# Reshaping an antibody against an EthD domain protein

Our starting design was an antibody Fv seated mainly on a helical stretch of an EthD domain-containing protein from Mesorhizobium. All structures and changes in binding came from computation, not measurement.

Target: MAKMLVIYKTPADPAAFDRHYFDIHLPLAKQLPGLRRYDVSKRPIVSLSPGEIPYIVATLYFDSLDAIRAAFASEIGKACAVDRRKYAPEDDDVMMLLFDSEAM

Starting design: VH: EVQLVESGGGVVQPGGSLRLSCVASGFTFSKYAMNWVRQAPGKGLEWVAFVLSLNGIKYYAESVRGRFTISRDDSKNTVFLQMDSLRPEDTAIYYCAKESSYSPDGSGSAYFDHWGQGTLVTVSS VL: QSALTQPASVSGSPGQSITISCTGTSSYSISFWSVSWYRQHPGEAPKAIIFDSSKRPSGISNRFSGSKFGNTASLTISGLQAEDEADYYCAAEDFFGRMLFGGGTKVTVL

The predicted pose of the binder on its target:
Amino acid sequence: MAKMLVIYKTPADPAAFDRHYFDIHLPLAKQLPGLRRYDVSKRPIVSLSPGEIPYIVATLYFDSLDAIRAAFASEIGKACAVDRRKYAPEDDDVMMLLFDSEAM
Amino acid sequence: EVQLVESGGGVVQPGGSLRLSCVASGFTFSKYAMNWVRQAPGKGLEWVAFVLSLNGIKYYAESVRGRFTISRDDSKNTVFLQMDSLRPEDTAIYYCAKESSYSPDGSGSAYFDHWGQGTLVTVSS
Amino acid sequence: QSALTQPASVSGSPGQSITISCTGTSSYSISFWSVSWYRQHPGEAPKAIIFDSSKRPSGISNRFSGSKFGNTASLTISGLQAEDEADYYCAAEDFFGRMLFGGGTKVTVL
């Protein structure tokens, strides 16, 4: 099982972000080939550490890192990447982490 | 047989405009992403732009963003590159490239499986 | 300003094997991404010879093989022939689907 963790900073216009993300981006991203599950954090996010609290944390689940790479190579994956620039335009607006995971 | 034939290259002054065309045959054009790749004289390959089959979604290299526009006309099996505000550093052979099909079973990755012969654009005063 | 680093040139004699390296830079790692390789004879368009880091398109000789370990991809040409004299480019997509090319390697057959 592999995961993609997508961590958004607080946007300049949260209402505009939410409309685009939930109405446009999320329906598109749900079509990613090989996607098994897509979780989005509810607000508020509780932090037990110092620092900026994310606005949204999304977790996308795939069978492997290879499956994530194949999803990004697809036209849906490219469309998602292009669409993200519309609601999180700066590179620092989002952190994206990809990893295999193992039950311990 | 897949064929890609570019046209529209020529000599233009800085600040001028050109429109490149690439006519495709031998595959279902409407199912594939199309790309422009350029090569300056004596230099390497540089990706310029893509246009997806999915709703004509586009992306550009930073060096051309705001000056170039890629588009496609699926009824004519043609991809275009409108080049405005041309600069001497845009001088290159421009290739049209077909993206491979991506398999839904997770095998393979995108690469440029077919290329046109290229069309030369020269920007000089 | 190439996103991927290749040697400028590699040479070999007929019948030998040569290897061309392709390494991600500090700003762009290829450890996650698939690599493709393109051959370009003088005056001709590039032609794909390896995709998905190690697979050959139909019609490409098994003398060409590709591999990737960590941040370095390799193209090996075995049984080197005169027609292998060309420029070779590695490439990988980034997150946005942009195809990022290496600077190219000129192969000379001595």

Numbering runs sequentially along each chain, and residues given without a chain belong to the target. The heavy chain's second loop lay against Glu75 through Val82. Light-chain aromatics covered Phe72 and its neighbors, while heavy-chain Glu99 and light-chain Glu93 formed salt bridges with Lys78.

## Mutant 1

If heavy-chain leucine 52 to histidine, light-chain serine 34 to valine and light-chain phenylalanine 95 to glutamine were adopted, binding would probably be severely compromised. The phenylalanine had touched Met4, Phe72, Ala81 and Met96; polar glutamine reached only Phe72. Valine could not hydrogen-bond to Arg69, histidine lost Ala79, and two backbone hydrogen bonds to Glu75 disappeared. Any of these losses could have mattered.

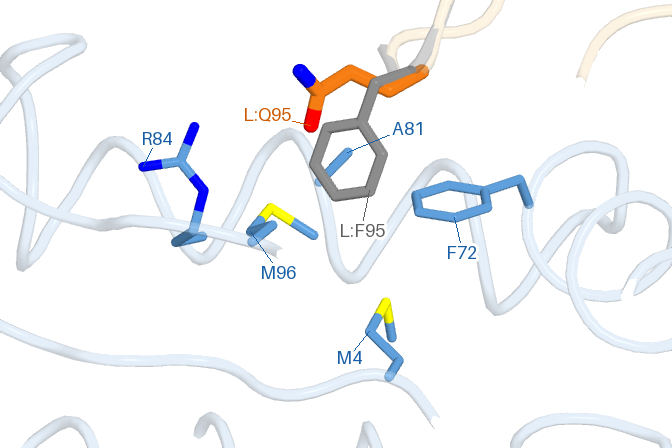
Light-chain phenylalanine 95 to glutamine near Met4, Phe72, Ala81 and Met96, with the old side chain gray, the new one orange and target residues blue. Here and below, any dashes link polar atoms that lie close in one sampled model; the discussion ignores those that don't recur across predictions.

## Mutant 2

Modelling heavy-chain leucine 54 to isoleucine and isoleucine 57 to threonine, with light-chain glutamate 93 to leucine and glycine 97 to alanine, suggested better binding. Light-chain Leu93 gave up a salt bridge to rest against Ala73 and Lys78, which light-chain Ala97 also met. Lysine has a long hydrocarbon stem, so nonpolar neighbors may have suited it. The isoleucine preserved contacts with Glu75 and Ile76; the threonine kept Val82 but lost Ala79. This became the best design so far.

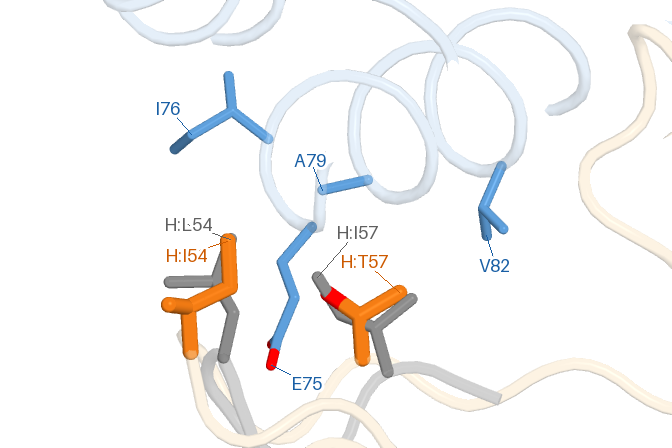
Heavy-chain leucine 54 to isoleucine and isoleucine 57 to threonine, with Glu75, Ile76, Ala79 and Val82.

## Mutant 3

With heavy-chain isoleucine 54 to leucine and alanine 110 to leucine, plus light-chain phenylalanine 96 to glutamate and alanine 97 to phenylalanine, predicted binding was weaker than in the best design so far. The heavy-chain swaps changed little locally. The glutamate paired with Arg85 but approached the like-charged Asp91, and heavy-chain Tyr59 lost its hold on Arg85. The new phenylalanine reached Phe72, Gly77, Lys78 and Ala81, so added contact was no guarantee of improvement.

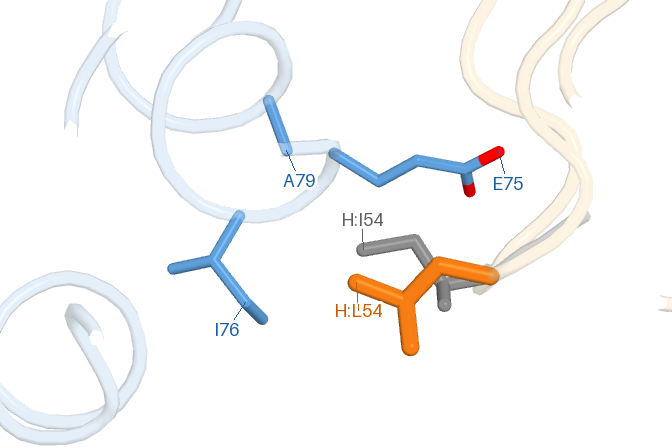
Heavy-chain isoleucine 54 to leucine beside Glu75, Ile76 and Ala79.

## Mutant 4

Let's talk about heavy-chain phenylalanine 50 to isoleucine and leucine 52 to asparagine. They were predicted to hurt binding. The isoleucine traded Val82 for Lys78. The asparagine hydrogen-bonded to Glu75's backbone but abandoned Lys78 and Ala79, and heavy-chain Tyr59 lost its hydrogen bond to Arg85. One new polar bond perhaps could not repay those losses.

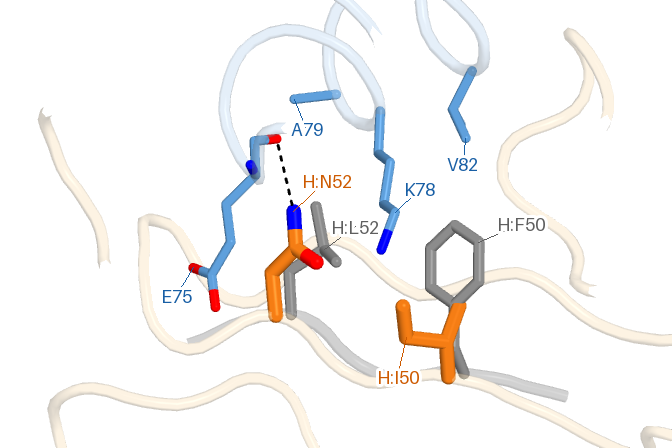
Heavy-chain phenylalanine 50 to isoleucine and leucine 52 to asparagine, with Glu75, Lys78, Ala79 and Val82.

## Mutant 5

If we took heavy-chain threonine 57 to aspartate, with light-chain phenylalanine 32 to leucine, leucine 93 to isoleucine and phenylalanine 96 to leucine, binding would probably suffer. Light-chain Leu32 kept a backbone hydrogen bond to Arg69 but shed the ring's packing against Ile68, Arg69 and Leu98. The isoleucine lost Ala73 and only grazed Lys78. Light-chain Leu96 still met Arg85, while the aspartate put a charge against nonpolar Val82.

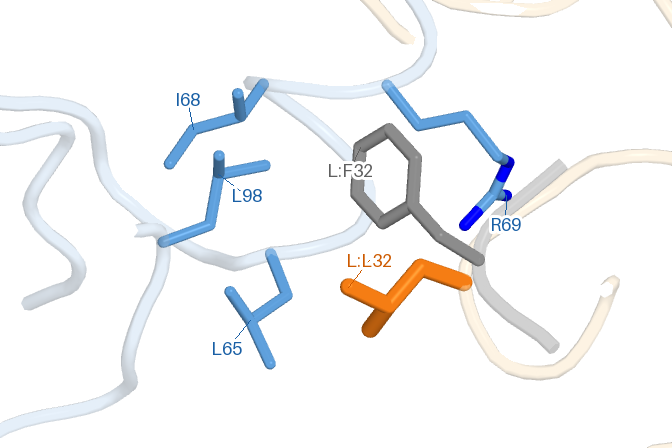
Light-chain phenylalanine 32 to leucine near Leu65, Ile68, Arg69 and Leu98.

## Mutant 6

Modelling heavy-chain tyrosine 59 to tryptophan with light-chain leucine 93 to aspartate suggested essentially unchanged binding. Tryptophan covered Val82 and Arg85 without tyrosine's hydrogen bond, and aspartate merely brushed Ala73 and Lys78. Fresh light-chain contacts with Leu65 and Asp91 may have compensated. Neither swap was kept.

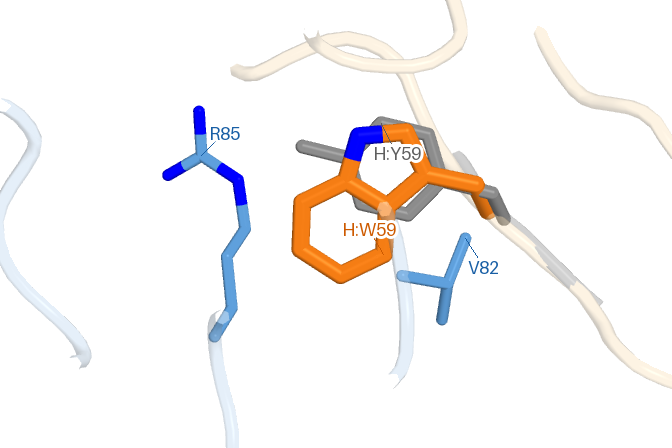
Heavy-chain tyrosine 59 to tryptophan against Val82 and Arg85.

## Mutant 7

With heavy-chain glycine 108 to serine, plus light-chain tyrosine 28 to aspartate and tryptophan 33 to histidine, predicted binding was about as strong as in the best design so far. Histidine gave up tryptophan's contact with Phe72, hinting that this large ring was dispensable. The serine only skimmed the target, and the aspartate made no lasting contact. We carried none forward.

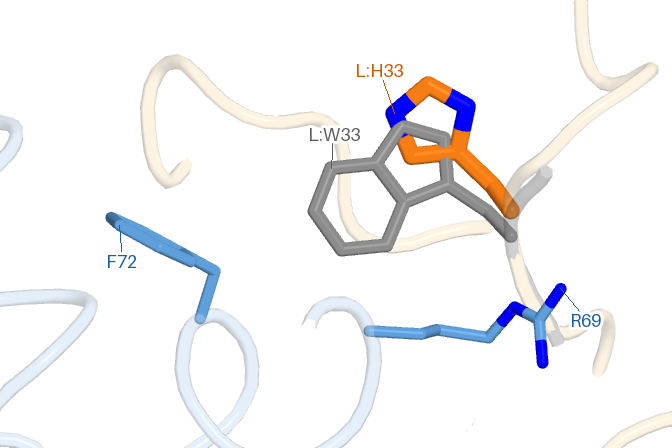
Light-chain tryptophan 33 to histidine near Arg69 and Phe72.

## Mutant 8

Let's talk about light-chain serine 29 to aspartate, tryptophan 33 to leucine and methionine 99 to threonine. Together they were predicted to help binding. The leucine let go of Phe72, and neither other position steadily touched the target. Any benefit was probably indirect: light-chain Phe95 exchanged Met4 for Ile68 and Leu98, and heavy-chain Phe50 gained Lys78. This became the best design so far.

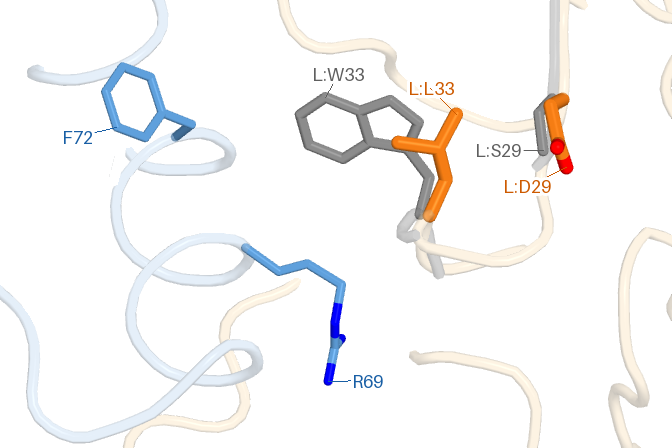
Light-chain tryptophan 33 to leucine and serine 29 to aspartate, with Arg69 and Phe72.

## Mutant 9

If heavy-chain leucine 52 to tyrosine, isoleucine 54 to arginine and alanine 110 to glutamine were adopted, binding would probably fall sharply. Arginine forfeited the backbone hydrogen bond to Glu75 and the packing against Glu75 and Ile76, and heavy-chain Ala33 also released Glu75. Tyrosine bonded to Glu75's backbone but lost Ala79; glutamine stayed peripheral. The larger side chains may have disturbed a close fit around Glu75.

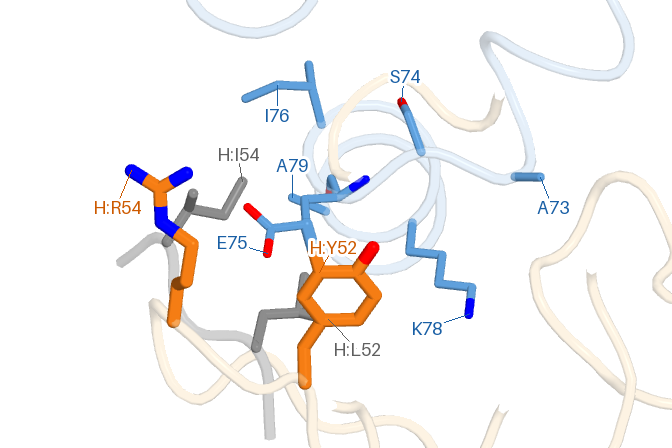
Heavy-chain leucine 52 to tyrosine and isoleucine 54 to arginine beside Glu75, Ile76, Lys78 and Ala79.

## Mutant 10

Modelling heavy-chain leucine 52 to isoleucine, serine 53 to threonine and serine 109 to threonine, with light-chain phenylalanine 32 to tyrosine, suggested poorer binding. Heavy-chain Thr53 retained both hydrogen bonds to Glu75, and the isoleucine and tyrosine kept their predecessors' partners. Heavy-chain Ala33 stopped packing against Glu75 and heavy-chain Thr109 lost a faint touch on Ala73, but the contacts hardly explained the decline.

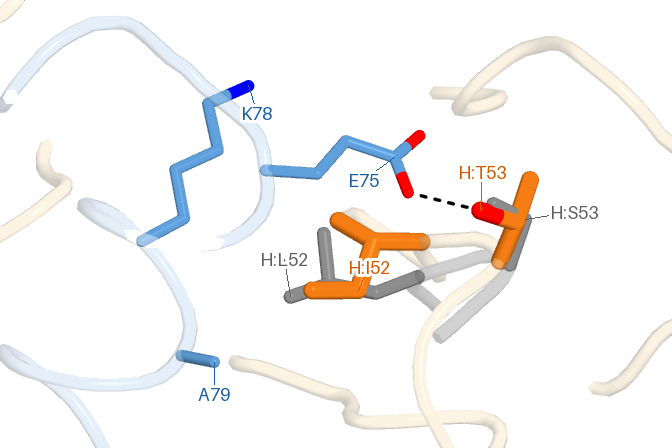
Heavy-chain leucine 52 to isoleucine and serine 53 to threonine near Glu75, Lys78 and Ala79.

## Mutant 11

With heavy-chain isoleucine 54 to tyrosine, plus light-chain leucine 93 to glutamate and alanine 97 to glycine, predicted binding was much weaker than in the best design so far. The light-chain reversions restored a salt bridge to Lys78 but stripped away packing around it. Tyrosine reached Leu28 and Ala79 and hydrogen-bonded to Gln31, yet no longer packed against Glu75. The new polar bonds apparently did not offset the lost fit.

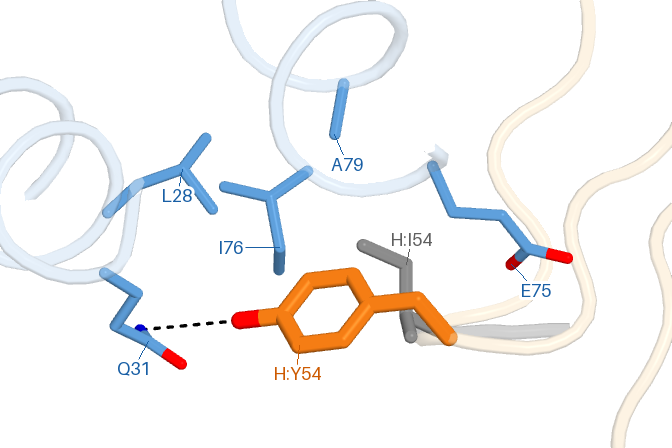
Heavy-chain isoleucine 54 to tyrosine among Leu28, Gln31, Glu75, Ile76 and Ala79.

## Mutant 12

Let's talk about heavy-chain threonine 57 to asparagine and serine 107 to alanine, with light-chain aspartate 52 to glutamate and phenylalanine 95 to tyrosine. They were predicted to hurt binding badly. Tyrosine kept Phe72 but lost Ile68, Arg69 and Leu98, perhaps because its hydroxyl suited that largely nonpolar patch poorly. Glutamate, despite its matching charge, dropped the salt bridge to Arg69. Asparagine left Val82, and alanine lost only glancing contacts.

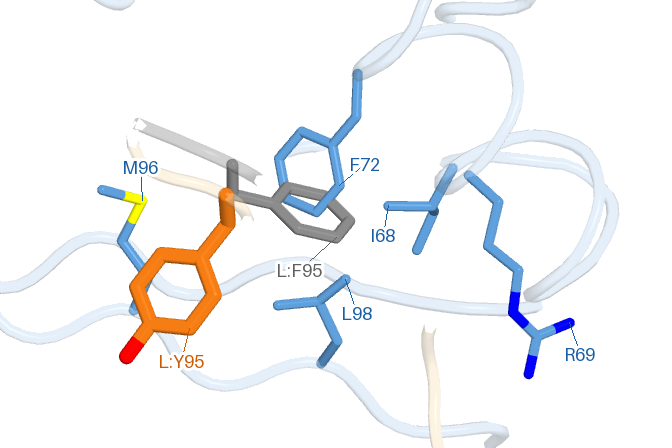
Light-chain phenylalanine 95 to tyrosine near Ile68, Arg69, Phe72 and Leu98.

## Mutant 13

If we combined heavy-chain asparagine 55 to aspartate with light-chain phenylalanine 32 to leucine, binding would probably improve. The ring by now rested only on Leu65, and leucine kept that contact, so it had less to lose than in mutant 5. The aspartate brushed Ala79 instead of Leu28. Although the contacts did not explain the gain, this became the best design so far.

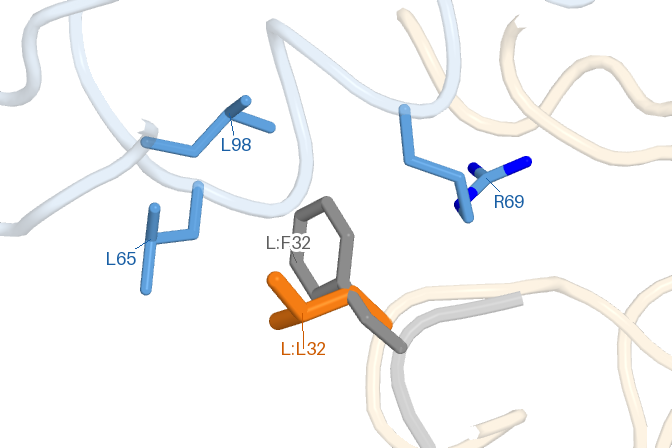
Light-chain phenylalanine 32 to leucine with Leu65, Arg69 and Leu98.

## Mutant 14

Modelling heavy-chain serine 107 to glutamate and glycine 108 to tyrosine, with light-chain aspartate 94 to asparagine, suggested little change in binding. None of these positions had held the target steadily. The tyrosine added a backbone hydrogen bond to Arg69, while heavy-chain Tyr102 lost Pro33. We kept the previous design.

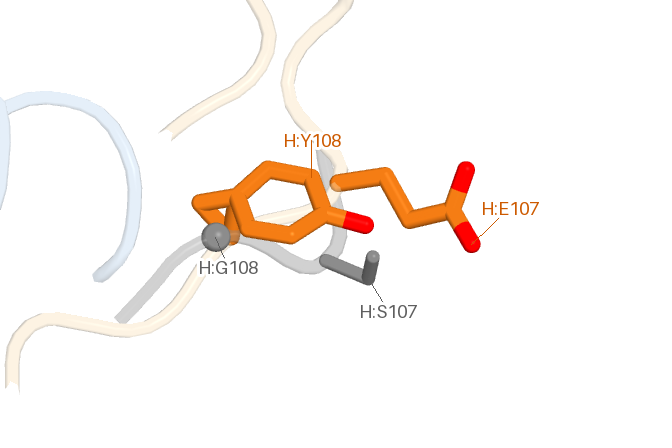
Heavy-chain glycine 108 to tyrosine and serine 107 to glutamate, with no target residue close enough to draw.

## Mutant 15

With heavy-chain tyrosine 59 to tryptophan and glycine 108 to arginine, plus light-chain serine 34 to tyrosine and aspartate 52 to tyrosine, predicted binding was far weaker than in the best design so far. Light-chain Tyr34 spread from Arg69 onto Ala70 and Ala73, but light-chain Tyr52 surrendered the salt bridge to Arg69. The arginine found no steady partner. Tryptophan again lost the hydrogen bond to Arg85, which mutant 6 had tolerated, making the missing salt bridge a likelier cause.

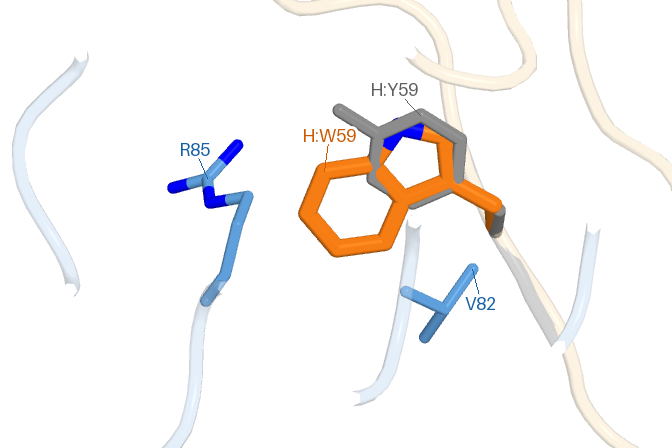
Heavy-chain tyrosine 59 to tryptophan beside Val82 and Arg85.

## What this target wants

Mutant 13, which also carried the swaps of mutants 2 and 8, was best overall. Its modelled interface was confident, and its predicted binding was far better than at the start.

Final design: VH: EVQLVESGGGVVQPGGSLRLSCVASGFTFSKYAMNWVRQAPGKGLEWVAFVLSIDGTKYYAESVRGRFTISRDDSKNTVFLQMDSLRPEDTAIYYCAKESSYSPDGSGSAYFDHWGQGTLVTVSS VL: QSALTQPASVSGSPGQSITISCTGTSSYDISLLSVSWYRQHPGEAPKAIIFDSSKRPSGISNRFSGSKFGNTASLTISGLQAEDEADYYCAALDFFARTLFGGGTKVTVL

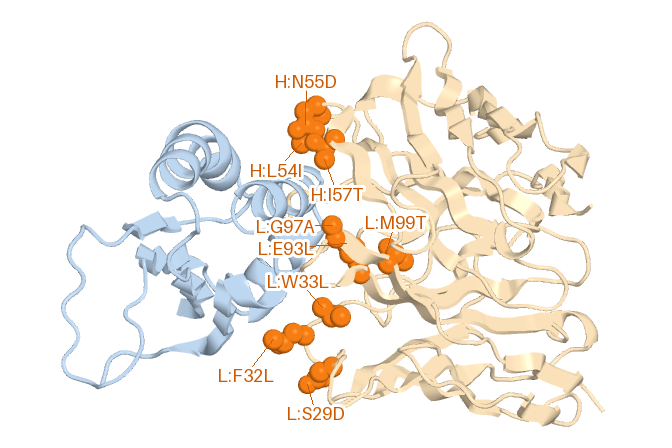
The whole final complex, with the target pale blue, the binder pale orange and side chains that differ from the start as orange spheres.

Because swaps came in groups, lessons about single positions remain inferences. The predictions favored a close fit around Glu75, with hydrogen bonds from heavy-chain Ala33, Ser53 and Ile54, and aliphatic packing from heavy-chain Leu52 and Ile54. They favored meeting Lys78 with both a charge, heavy-chain Glu99, and nonpolar neighbors, heavy-chain Phe50 and light-chain Leu93 and Ala97. They also favored light-chain Phe95 against the patch around Phe72, the short acid of light-chain Asp52 facing Arg69, and an aromatic at heavy-chain 59 over Val82 and Arg85. Leucines sufficed at light-chain 32 and 33.

The predictions argued against polar groups at light-chain 95, replacing heavy-chain Leu52, bulky residues at heavy-chain 54, and giving up the salt bridge to Arg69.